User: The surface to cover is a patch of strands and loops on a DUF695 domain-containing protein, a domain of unknown function. It mixes exposed aromatic rings with many acidic side chains, and a 65-residue minibinder lies across it. These are the two sequences.

Target: MKFTYTLNNIGWADVYLQIGESEIYIFPSYLSEPLVDLVRSVELLLPECTPQDEIKSIVYFDWNSEPAIHNWKIEMKSKEKIQINITVYDEGIKTIPGKLEFSEECNLNEFISEVVQFMEALLRDHGILGYRKQWYAQDFPMSSYLQLKYYILNQSSFPLQIRNPNNEWIEKLETSLKDEINILKKLIM

Starting binder: MRRSRRDEREYEAAERAYQAARREFHDFLFYNPDGGSPRDLSRLYARLVAAYRRFKAAVKRYRRS

A model of the two together, with the target as the first chain:
């Protein structure tokens, strides 16, 4: 498997995905949030990242690749395997039938590891502020990076403390900023 | 996998044409806040679709593994 995501001209990205004999090139623009939508959708598949009542077995999101729309479907096939389908609407009009241009099964953790690796490459190449300036639209999804990196390293949830869990009006959710910074230190060391 | 110099030249030309069409469409949208002429918008969008399809085909020929 190979999955790369690099920034190109301001507000444009170059994306490549290969699984087995299948490959696809996608050139999304800032008219959607491709990275954010991808990583937030992946988190919804994971019990380690998502509250029990919010976990999904199937997620959908759209990448705008002007004029095309790339519709992603990621489905849990088992505890360890996902199916990835990408349907392409060349004219960006969903009332015209799209074409299924990518359809492959892969290992879930291998896929997440590839995503984490290209997120680290983006941070090394641009920095946090540099990413926002180059992407033009939204910030780098830093909290998704920390959560997914921790998951790949430990196969578990990022440690969360909950104060007053029985009273939603005063419930407080806390993670350790020190532990979050330690993950980032590994990136630059 | 077989890569030809002709396929490489077409890929590069198609990429430039696609990026130019994208830029022209964005410039029209950004610098014509009143939406501009509907005919001009439709023409620019049709050119963008054609450039995208040309580039997509060139990618398959050149970057196919």
């Amino acid at each position: 498997m190979k999955f790369t995501y690099t920034l190109n001209n301001i507000g444009w990205a170059d994306v490549y995905l290969q699984i087995g004999e299948s490959e696809i090139y996608i050139f999304p623009s800032y008219l959607s949030e491709p990275l954010v939508d991808l990583v937030r959708s992946v988190e919804l598949l994971l019990p380690e990242c998502t509250p029990q009542d919010e976990i999904k077995s199937i997620v959908y999101f759209d990448w705008n690749s002007e004029p095309a729309i790339h519709n992603w479907k990621i489905e849990m096939k088992s505890k360890e395997k996902i199916q990835i389908n990408i349907t392409v609407y060349d004219e960006g009009i969903k009332t015209i039938p799209g074409k299924l241009e990518f359809s492959e099964e892969c290992n879930l953790n291998e896929f997440i590891s590839e995503v984490v690796q290209f997120m680290e490459a983006l941070l090394r190449d641009h920095g946090i502020l540099g990413y926002r300036k180059q992407w033009y639209a939204q910030d780098f999804p830093m909290s998704s990076y920390l959560q997914l990196k921790y998951y790949i390293l430990n196969q578990s949830s990022f440690p969360l403390q909950i104060r007053n869990p029985n009273n939603e009006w005063i419930e407080k959710l806390e993670t350790s900023l020190k532990d979050e910074i330690n993950i980032l230190k590994k990136l630059i060391m | 996998m077989r890569r030809s110099r002709r396929d490489e030249r077409e890929y590069e030309a198609a990429e430039r044409a696609y990026q130019a069409a994208r830029r022209e469409f964005h410039d029209f949208l950004f610098y014509n806040p009143d939406g501009g002429s509907p005919r001009d918008l439709s023409r620019l969008y049709a050119r963008l679709v054609a450039a995208y399809r040309r580039f997509k085909a060139a990618v398959k020929r050149y970057r196919r593994s």

How does the starting binder hold on?

Reply: With two helices. On helix 1, the binder's Tyr18 hydrogen-bonds to the backbone of the target's Ser65 and Glu66, Arg22 rests on the target's Trp12, and His26 reaches the target's Tyr30 and Glu66. On helix 2, the binder's Tyr45, Leu48, Val49 and Tyr52 gather around the target's Pro67. Arg53 and Lys56 pair with the target's acids Asp90, Glu91 and Glu101, while Phe55 covers Phe27, and Val59 and Arg63 cover Tyr25. All of this is computed: the structures are models, the rankings are predictions of interface quality, and no experiment stands behind either. The starting binder is the first incumbent, and each variant is compared with the incumbent of its moment.

User: The first variant carries Phe55Leu and Arg63Thr, both on helix 2. How does it fare?

Reply: It scores below the incumbent, which stays. Phe55 lies on the target's Phe27 and Arg63 on the target's Tyr25. For the variant, the model gives no placement firm enough to read new contacts from. One likely factor is that threonine, short and uncharged, cannot replace arginine's long reach across Tyr25. The two substitutions are not separated.

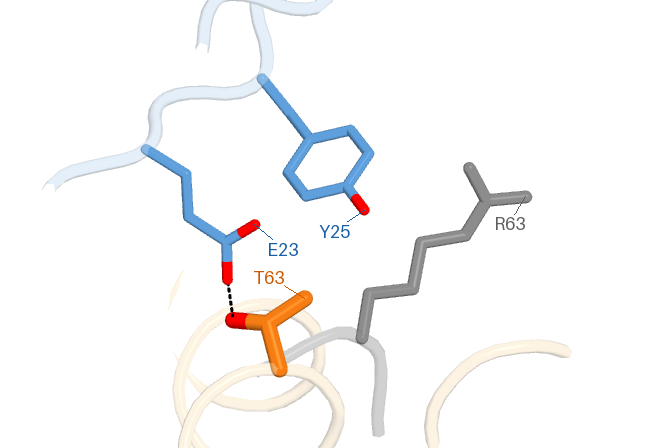
Arg63Thr beside the target's Glu23 and Tyr25, with the old side chain gray, the new one orange and the target's residues blue. Here and below, any dashes link polar atoms that lie close in one sampled model; only those that persist from model to model count as bonds in the text.

User: Next come Tyr45Lys and Val49Tyr on helix 2, with Ser65Tyr at the C-terminal end.

Reply: This variant scores far below the incumbent and is dropped. Tyr45 covers the target's Pro67, and its side chain hydrogen-bonds to the backbone of Glu91; Val49 sits against the same two target residues; Ser65 only grazes the target's Glu23. The model is unsure where the variant docks, so its contacts explain little. Tyrosine is much bulkier than valine, and position 49 may lack room for it, but the blame cannot be divided among the three.

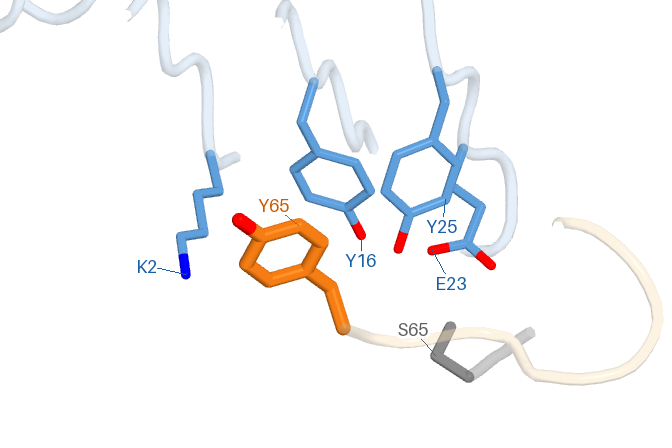
Ser65Tyr near the target's Lys2, Tyr16, Glu23 and Tyr25, with the variant laid onto the earlier design's pose.

User: Now two helix 1 substitutions from the same incumbent: Tyr18Trp and His26Tyr.

Reply: The pair scores above the incumbent and is carried forward. Trp18 now lies on the target's Trp12 and Phe27 while its side chain still hydrogen-bonds to the backbone of Glu66, though no longer to that of Ser65. Tyr26 keeps the hydrogen bond to Glu66 but gives up His26's contact with the target's Tyr30. Elsewhere, the binder's Arg22 gains a salt bridge with Glu66 and Arg63 gains one with the target's Asp14, while Arg53 loses Glu91. A plausible reason is that tryptophan's larger aromatic surface suits the two target rings. The contribution of Tyr26 is not isolated.

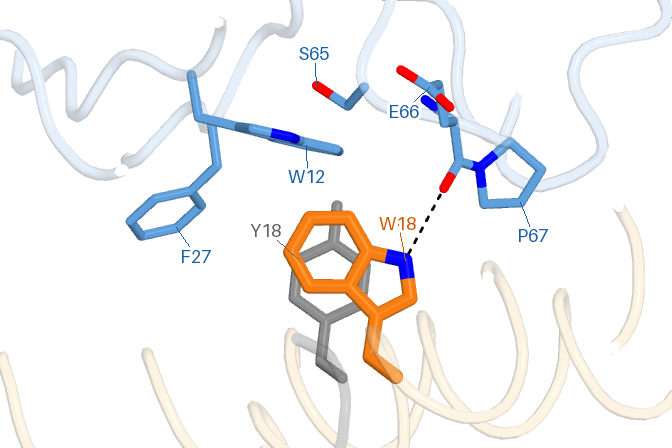
Tyr18Trp among the target's Trp12, Phe27, Ser65, Glu66 and Pro67.

User: With Trp18 and Tyr26 in the incumbent, what of Tyr11Phe, Phe55Tyr and Arg63Lys together?

Reply: That variant scores far below the incumbent, so nothing is kept. Tyr11 on helix 1 makes only slight contact with the target's Phe27, which Phe55 covers more fully. Arg63 pairs with Asp14, lies on Tyr25 and hydrogen-bonds to it through its own backbone. No dependable docked arrangement emerges for the variant. Phe55Tyr puts a polar hydroxyl on a side chain that faces a greasy ring, which may hurt, but the predictions do not show which substitution matters most.

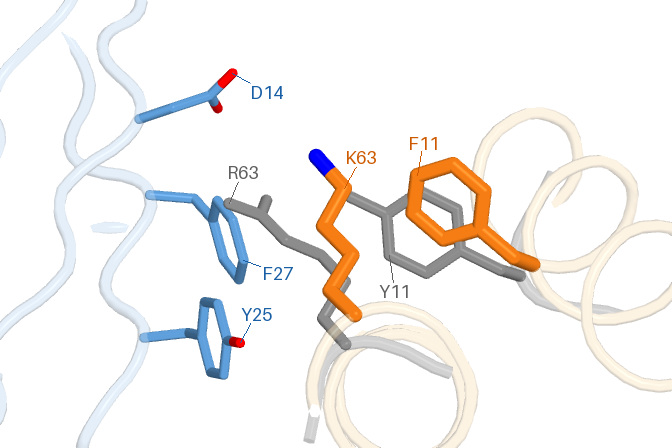
Arg63Lys and Tyr11Phe beside the target's Asp14, Tyr25 and Phe27.

User: Arg63Lys again, this time with Tyr26Arg and Lys56Ser?

Reply: It scores level with the incumbent, which stays in place. Arg26 forms a salt bridge with the target's Glu66 and also meets Tyr30. Ser56 drops Lys56's salt bridges with Asp90 and Glu101, and Lys63 keeps only the contact with Tyr25. Meanwhile, the binder's Lys60 pairs with Glu101 and Arg53 with Glu91. The likely reading is that charge pairs lost in one place are offset by others nearby. Lysine at 63 is therefore tolerable in this company.

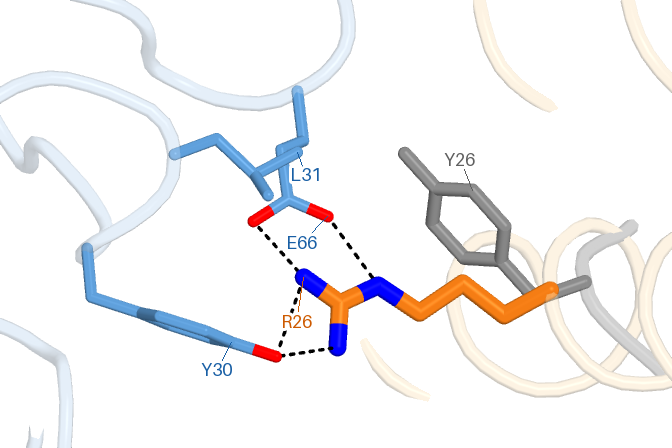
Tyr26Arg beside the target's Tyr30, Leu31 and Glu66.

User: Tyr26 changes differently in the next one, Tyr26Ile, alongside Arg53Lys.

Reply: This one scores far below the incumbent and is set aside. Ile26 trades the hydrogen bond to the target's Glu66 for a greasy contact with Leu31. Lys53 pairs with Glu91 instead of Asp90. Trp18 also comes off the target's Trp12, and the binder's Glu15 ends up close to the target's Asp14, two negative charges together. Isoleucine's inability to hydrogen-bond or pair with Glu66 probably contributes; tyrosine and arginine can both engage that acid. The share due to Arg53Lys is unknown.

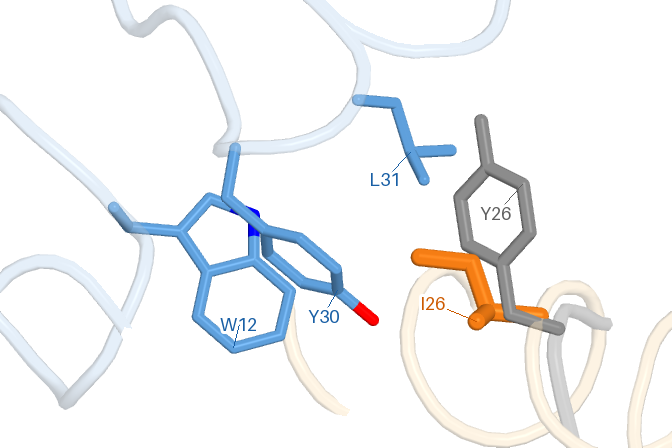
Tyr26Ile near the target's Trp12, Tyr30 and Leu31, with the old binder laid onto the new pose.

User: What about Val49Glu with Lys56Tyr, both in the middle of helix 2?

Reply: The pair scores far below the incumbent, which is unchanged. Val49 rests on the target's Pro67 and Glu91, and Lys56 bridges Asp90 and Glu101. The variant's docked position is too uncertain to trace new contacts. Glu49 would bring a negative charge to the target's Glu91, a likely source of repulsion, although Lys56Tyr may share the cost.

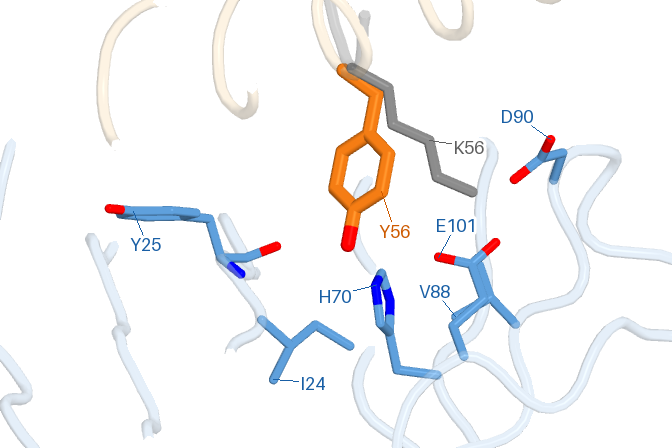
Lys56Tyr near the target's Ile24, Tyr25, His70, Val88, Asp90 and Glu101, with the variant laid onto the earlier design's pose.

User: Three more on helix 2: Leu48Phe, Tyr52Ala and Phe55Tyr.

Reply: Together they score far below the incumbent, and none is adopted. Leu48 sits on the target's Pro67; Tyr52 spans Pro67, Ala68 and Asp90; Phe55 covers Phe27. Again the model offers no docking it is sure of. Alanine is far too small to fill the space of Tyr52's ring, which is a reasonable suspect, but three neighbouring changes came at once.

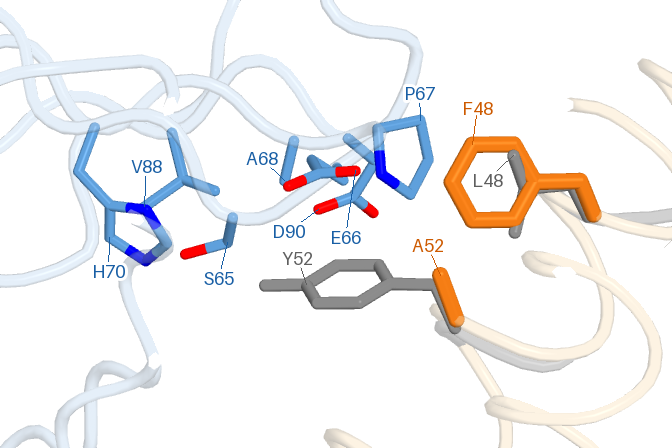
Tyr52Ala and Leu48Phe near the target's Ser65, Glu66, Pro67, Ala68, His70, Val88 and Asp90, with the variant laid onto the earlier design's pose.

User: Then two basic residues become leucine: Lys56Leu on helix 2 and Arg64Leu in the tail.

Reply: The result scores far below the incumbent, so both basic residues remain. Leu64 does gain contact, lying on the target's Glu23 and Tyr25, which Arg64 hardly meets. Leu56, however, has no lasting contact in place of Lys56's two salt bridges. Arg53 picks up Glu91 but leaves the surface of Asp90. Leucine cannot pair with acids, which may explain part of the drop. Yet Ser56 loses the same bridges in a variant that scores level, so the contacts do not account for its full size.

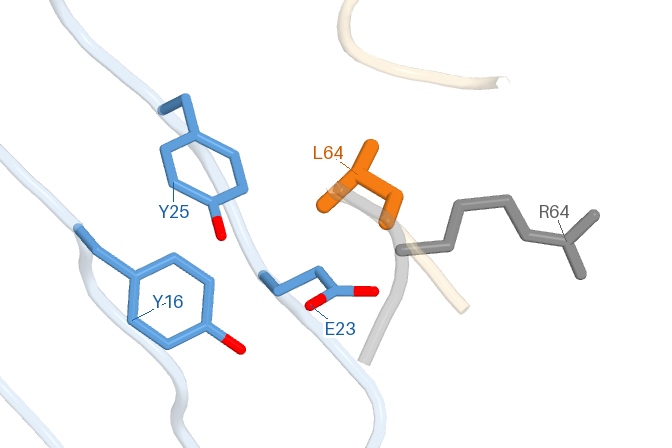
Arg64Leu beside the target's Tyr16, Glu23 and Tyr25.

User: Leucine again, as Tyr52Leu and Val59Leu?

Reply: This variant scores far below the incumbent, and neither substitution is carried on. Tyr52 covers the target's Pro67, Ala68 and Asp90, and Val59 lies on Tyr25 and Phe27. The prediction does not commit to a binding position. Leucine lacks tyrosine's aromatic ring, a possible loss beside Pro67, but Val59Leu could matter as much.

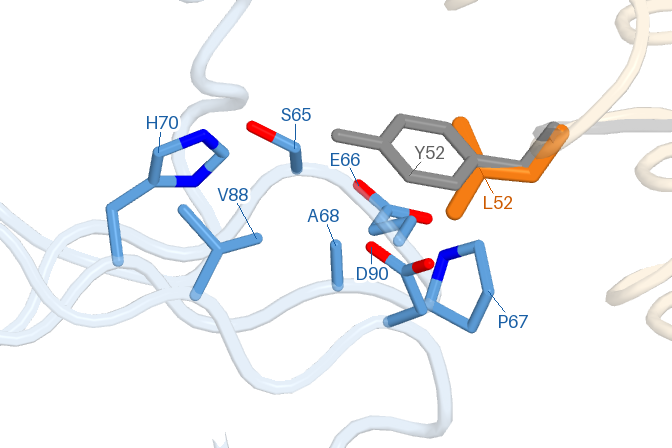
Tyr52Leu near the target's Ser65, Glu66, Pro67, Ala68, His70, Val88 and Asp90, with the variant laid onto the earlier design's pose.

User: Next, Ser4Asp near the start of the chain, Tyr45His on helix 2 and Arg64Tyr in the tail.

Reply: The trio scores above the incumbent and becomes the new one. Asp4, like Ser4, has no steady contact with the target. His45 keeps a side-chain hydrogen bond to the backbone of Glu91 and rests on that residue, but gives up Pro67. Tyr64 goes from Arg64's slight touch to lying on the target's Glu23, Ile24 and Tyr25, with a side-chain hydrogen bond to the backbone of Tyr25. Tyrosine's mix of ring and hydroxyl plausibly suits that spot, though no variant isolates it from the other two substitutions.

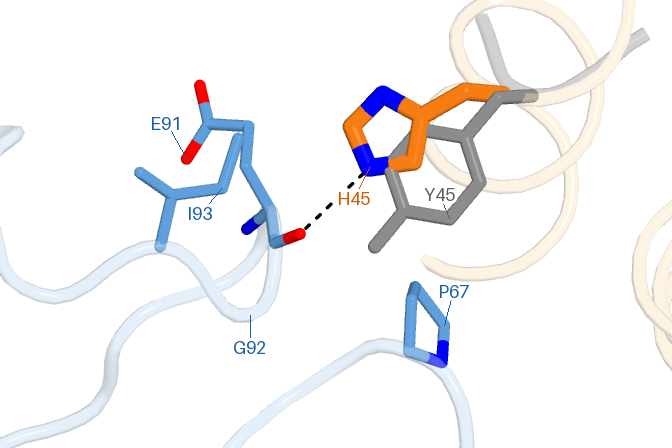
Tyr45His beside the target's Pro67, Glu91, Gly92 and Ile93.

User: From that incumbent, Lys56Met, Arg63Tyr and Tyr64Arg?

Reply: They score below it, and the incumbent holds. Met56 swaps the salt bridges with Asp90 and Glu101 for contact with the target's Phe27. Tyr63 still lies on Tyr25 but loses the salt bridge with Asp14 and the backbone hydrogen bond. Arg64 finds no stable partner, and the backbone hydrogen bond from the binder's Ser65 to Glu23 disappears. The missing positive charge at 63, opposite Asp14, is one likely cost.

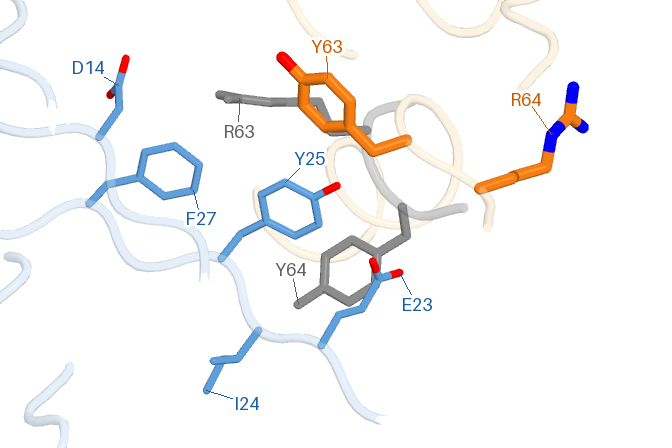
Arg63Tyr and Tyr64Arg near the target's Asp14, Glu23, Ile24, Tyr25 and Phe27.

User: And with Tyr64 left alone, so only Lys56Met and Arg63Tyr?

Reply: It still scores below the incumbent. Position 64 therefore isn't needed to explain a drop: these two substitutions are enough together. The contacts at 56 and 63 change as before, Tyr64 slips off the target's Ile24, and Ser65 loses its hydrogen bonds to Glu23. Two uncharged side chains replacing two basic ones on an acidic surface is the simplest explanation, with the split between them unresolved.

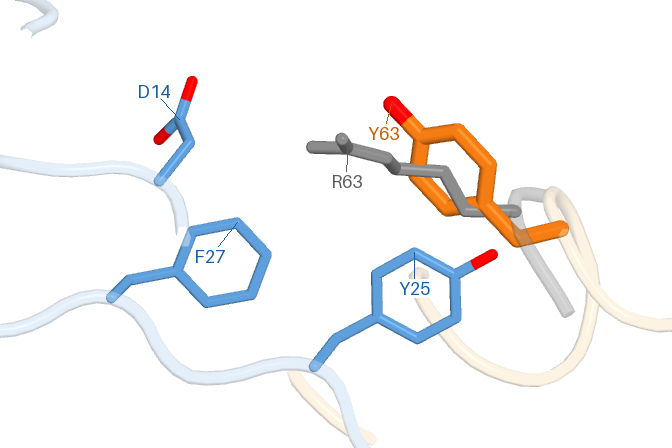
Arg63Tyr beside the target's Asp14, Tyr25 and Phe27.

User: Arg63Tyr once more, now with Tyr31Arg on helix 1 and Ala57Val on helix 2?

Reply: This combination scores far below the incumbent and is rejected. Positions 31 and 57 have no steady target contact before or after. Tyr63 again loses Asp14, Arg53 loses its salt bridge with Glu91, and Ser65 loses its backbone hydrogen bond to Glu23. The lost charge at 63 probably counts, but the contacts do not show why the fall is so large.

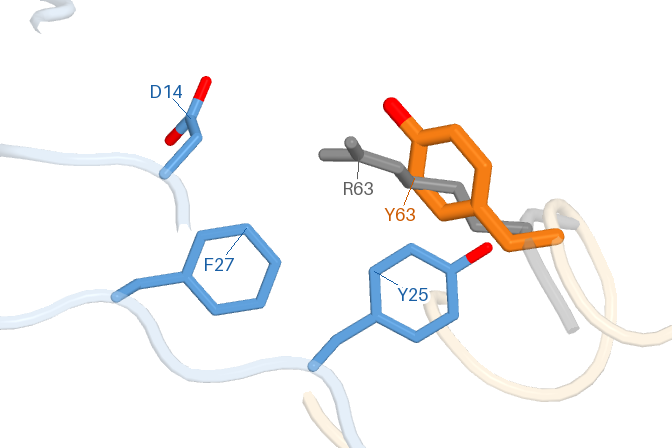
Arg63Tyr, here accompanied by Tyr31Arg and Ala57Val, beside the target's Asp14, Tyr25 and Phe27.

User: Trp18Thr and Gln19Phe on helix 1, plus Val59Phe on helix 2?

Reply: The variant scores far below the incumbent, which keeps all three residues. Trp18 covers the target's Trp12 and Phe27, Gln19 just brushes Trp12, and Val59 lies on Tyr25 and Phe27. No reliable pose comes out of the prediction. Threonine is small and has no ring to set against Trp12 and Phe27, a probable loss, though the other two may add to it.

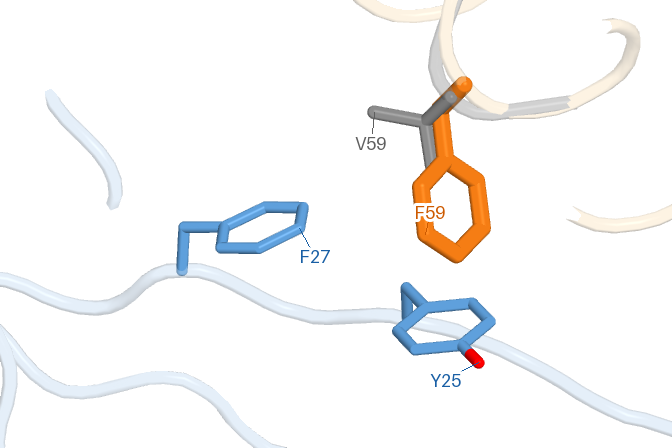
Val59Phe beside the target's Tyr25 and Phe27, with the variant laid onto the earlier design's pose.

User: And Arg5Pro near the start of helix 1, with Tyr64Arg in the tail?

Reply: It scores below the incumbent, so Tyr64 stays. Arg5 has no steady target contact, and neither does Pro5. Arg64 retains only a faint touch on the target's Glu23 and Tyr25, and Ser65's backbone hydrogen bond to Glu23 goes. Losing the tyrosine ring is a likely cause, but proline can also disturb a helix, so the case is not clean.

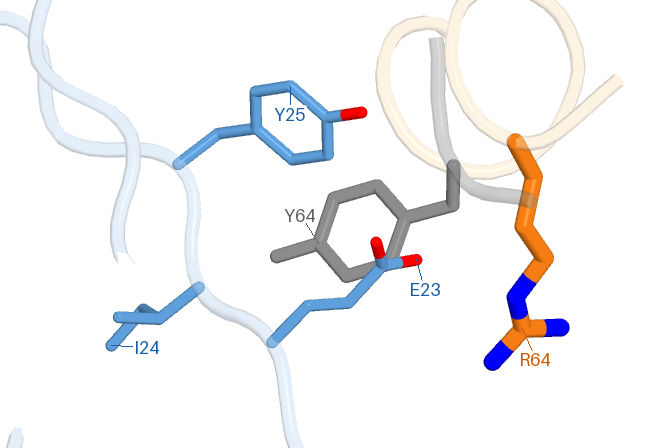
Tyr64Arg beside the target's Glu23, Ile24 and Tyr25.

User: Which design stands as the overall best?

Reply: The incumbent carrying Ser4Asp, Tyr18Trp, His26Tyr, Tyr45His and Arg64Tyr. It scores far above the starting binder, and its predicted interface is a confident one.

Best design: MRRDRRDEREYEAAERAWQAARREFYDFLFYNPDGGSPRDLSRLHARLVAAYRRFKAAVKRYRYS

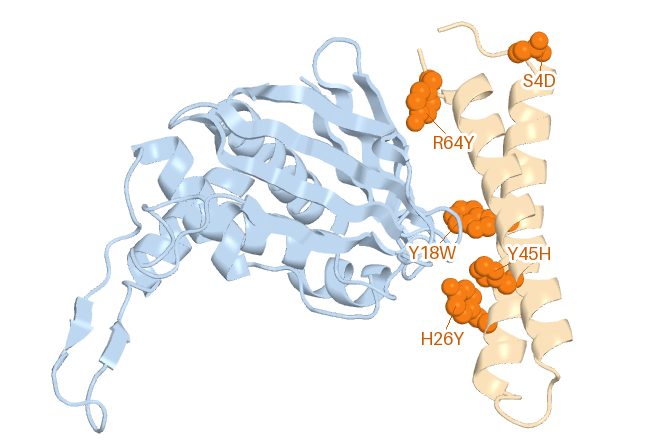
The whole complex, target pale blue and binder pale orange, with the side chains that differ from the starting binder shown as orange spheres.

User: So what does this target want from a binder?

Reply: The predictions favor aromatic and greasy side chains over the target's rings and Pro67, with basic ones facing its acids. On helix 1, position 18 favors a large aromatic that can also hydrogen-bond, and position 26 a side chain able to engage Glu66: tyrosine or arginine rather than isoleucine.

On helix 2, the favored residues are Leu48, Val49, Tyr52, Phe55 and Val59. Every replacement tried there falls in score, even a modest one such as Phe55Tyr, though always in company. Position 45 does well with histidine beside Glu91, while lysine appears only in a variant that falls far.

Basic residues at 53, 56 and 63 face Asp14, Asp90, Glu91 and Glu101. Position 63 favors arginine, with lysine tolerable in one combination; threonine and tyrosine both accompany losses. Position 56 is less clear: serine appears in a variant that scores level, while methionine, leucine and tyrosine appear only in ones that fall. In the tail, tyrosine at 64 is favored over arginine, again without a clean single test.

What to avoid is a negative charge near Glu91, small or greasy replacements for side chains that both cover a surface and hydrogen-bond, and several changes at once in the core of helix 2.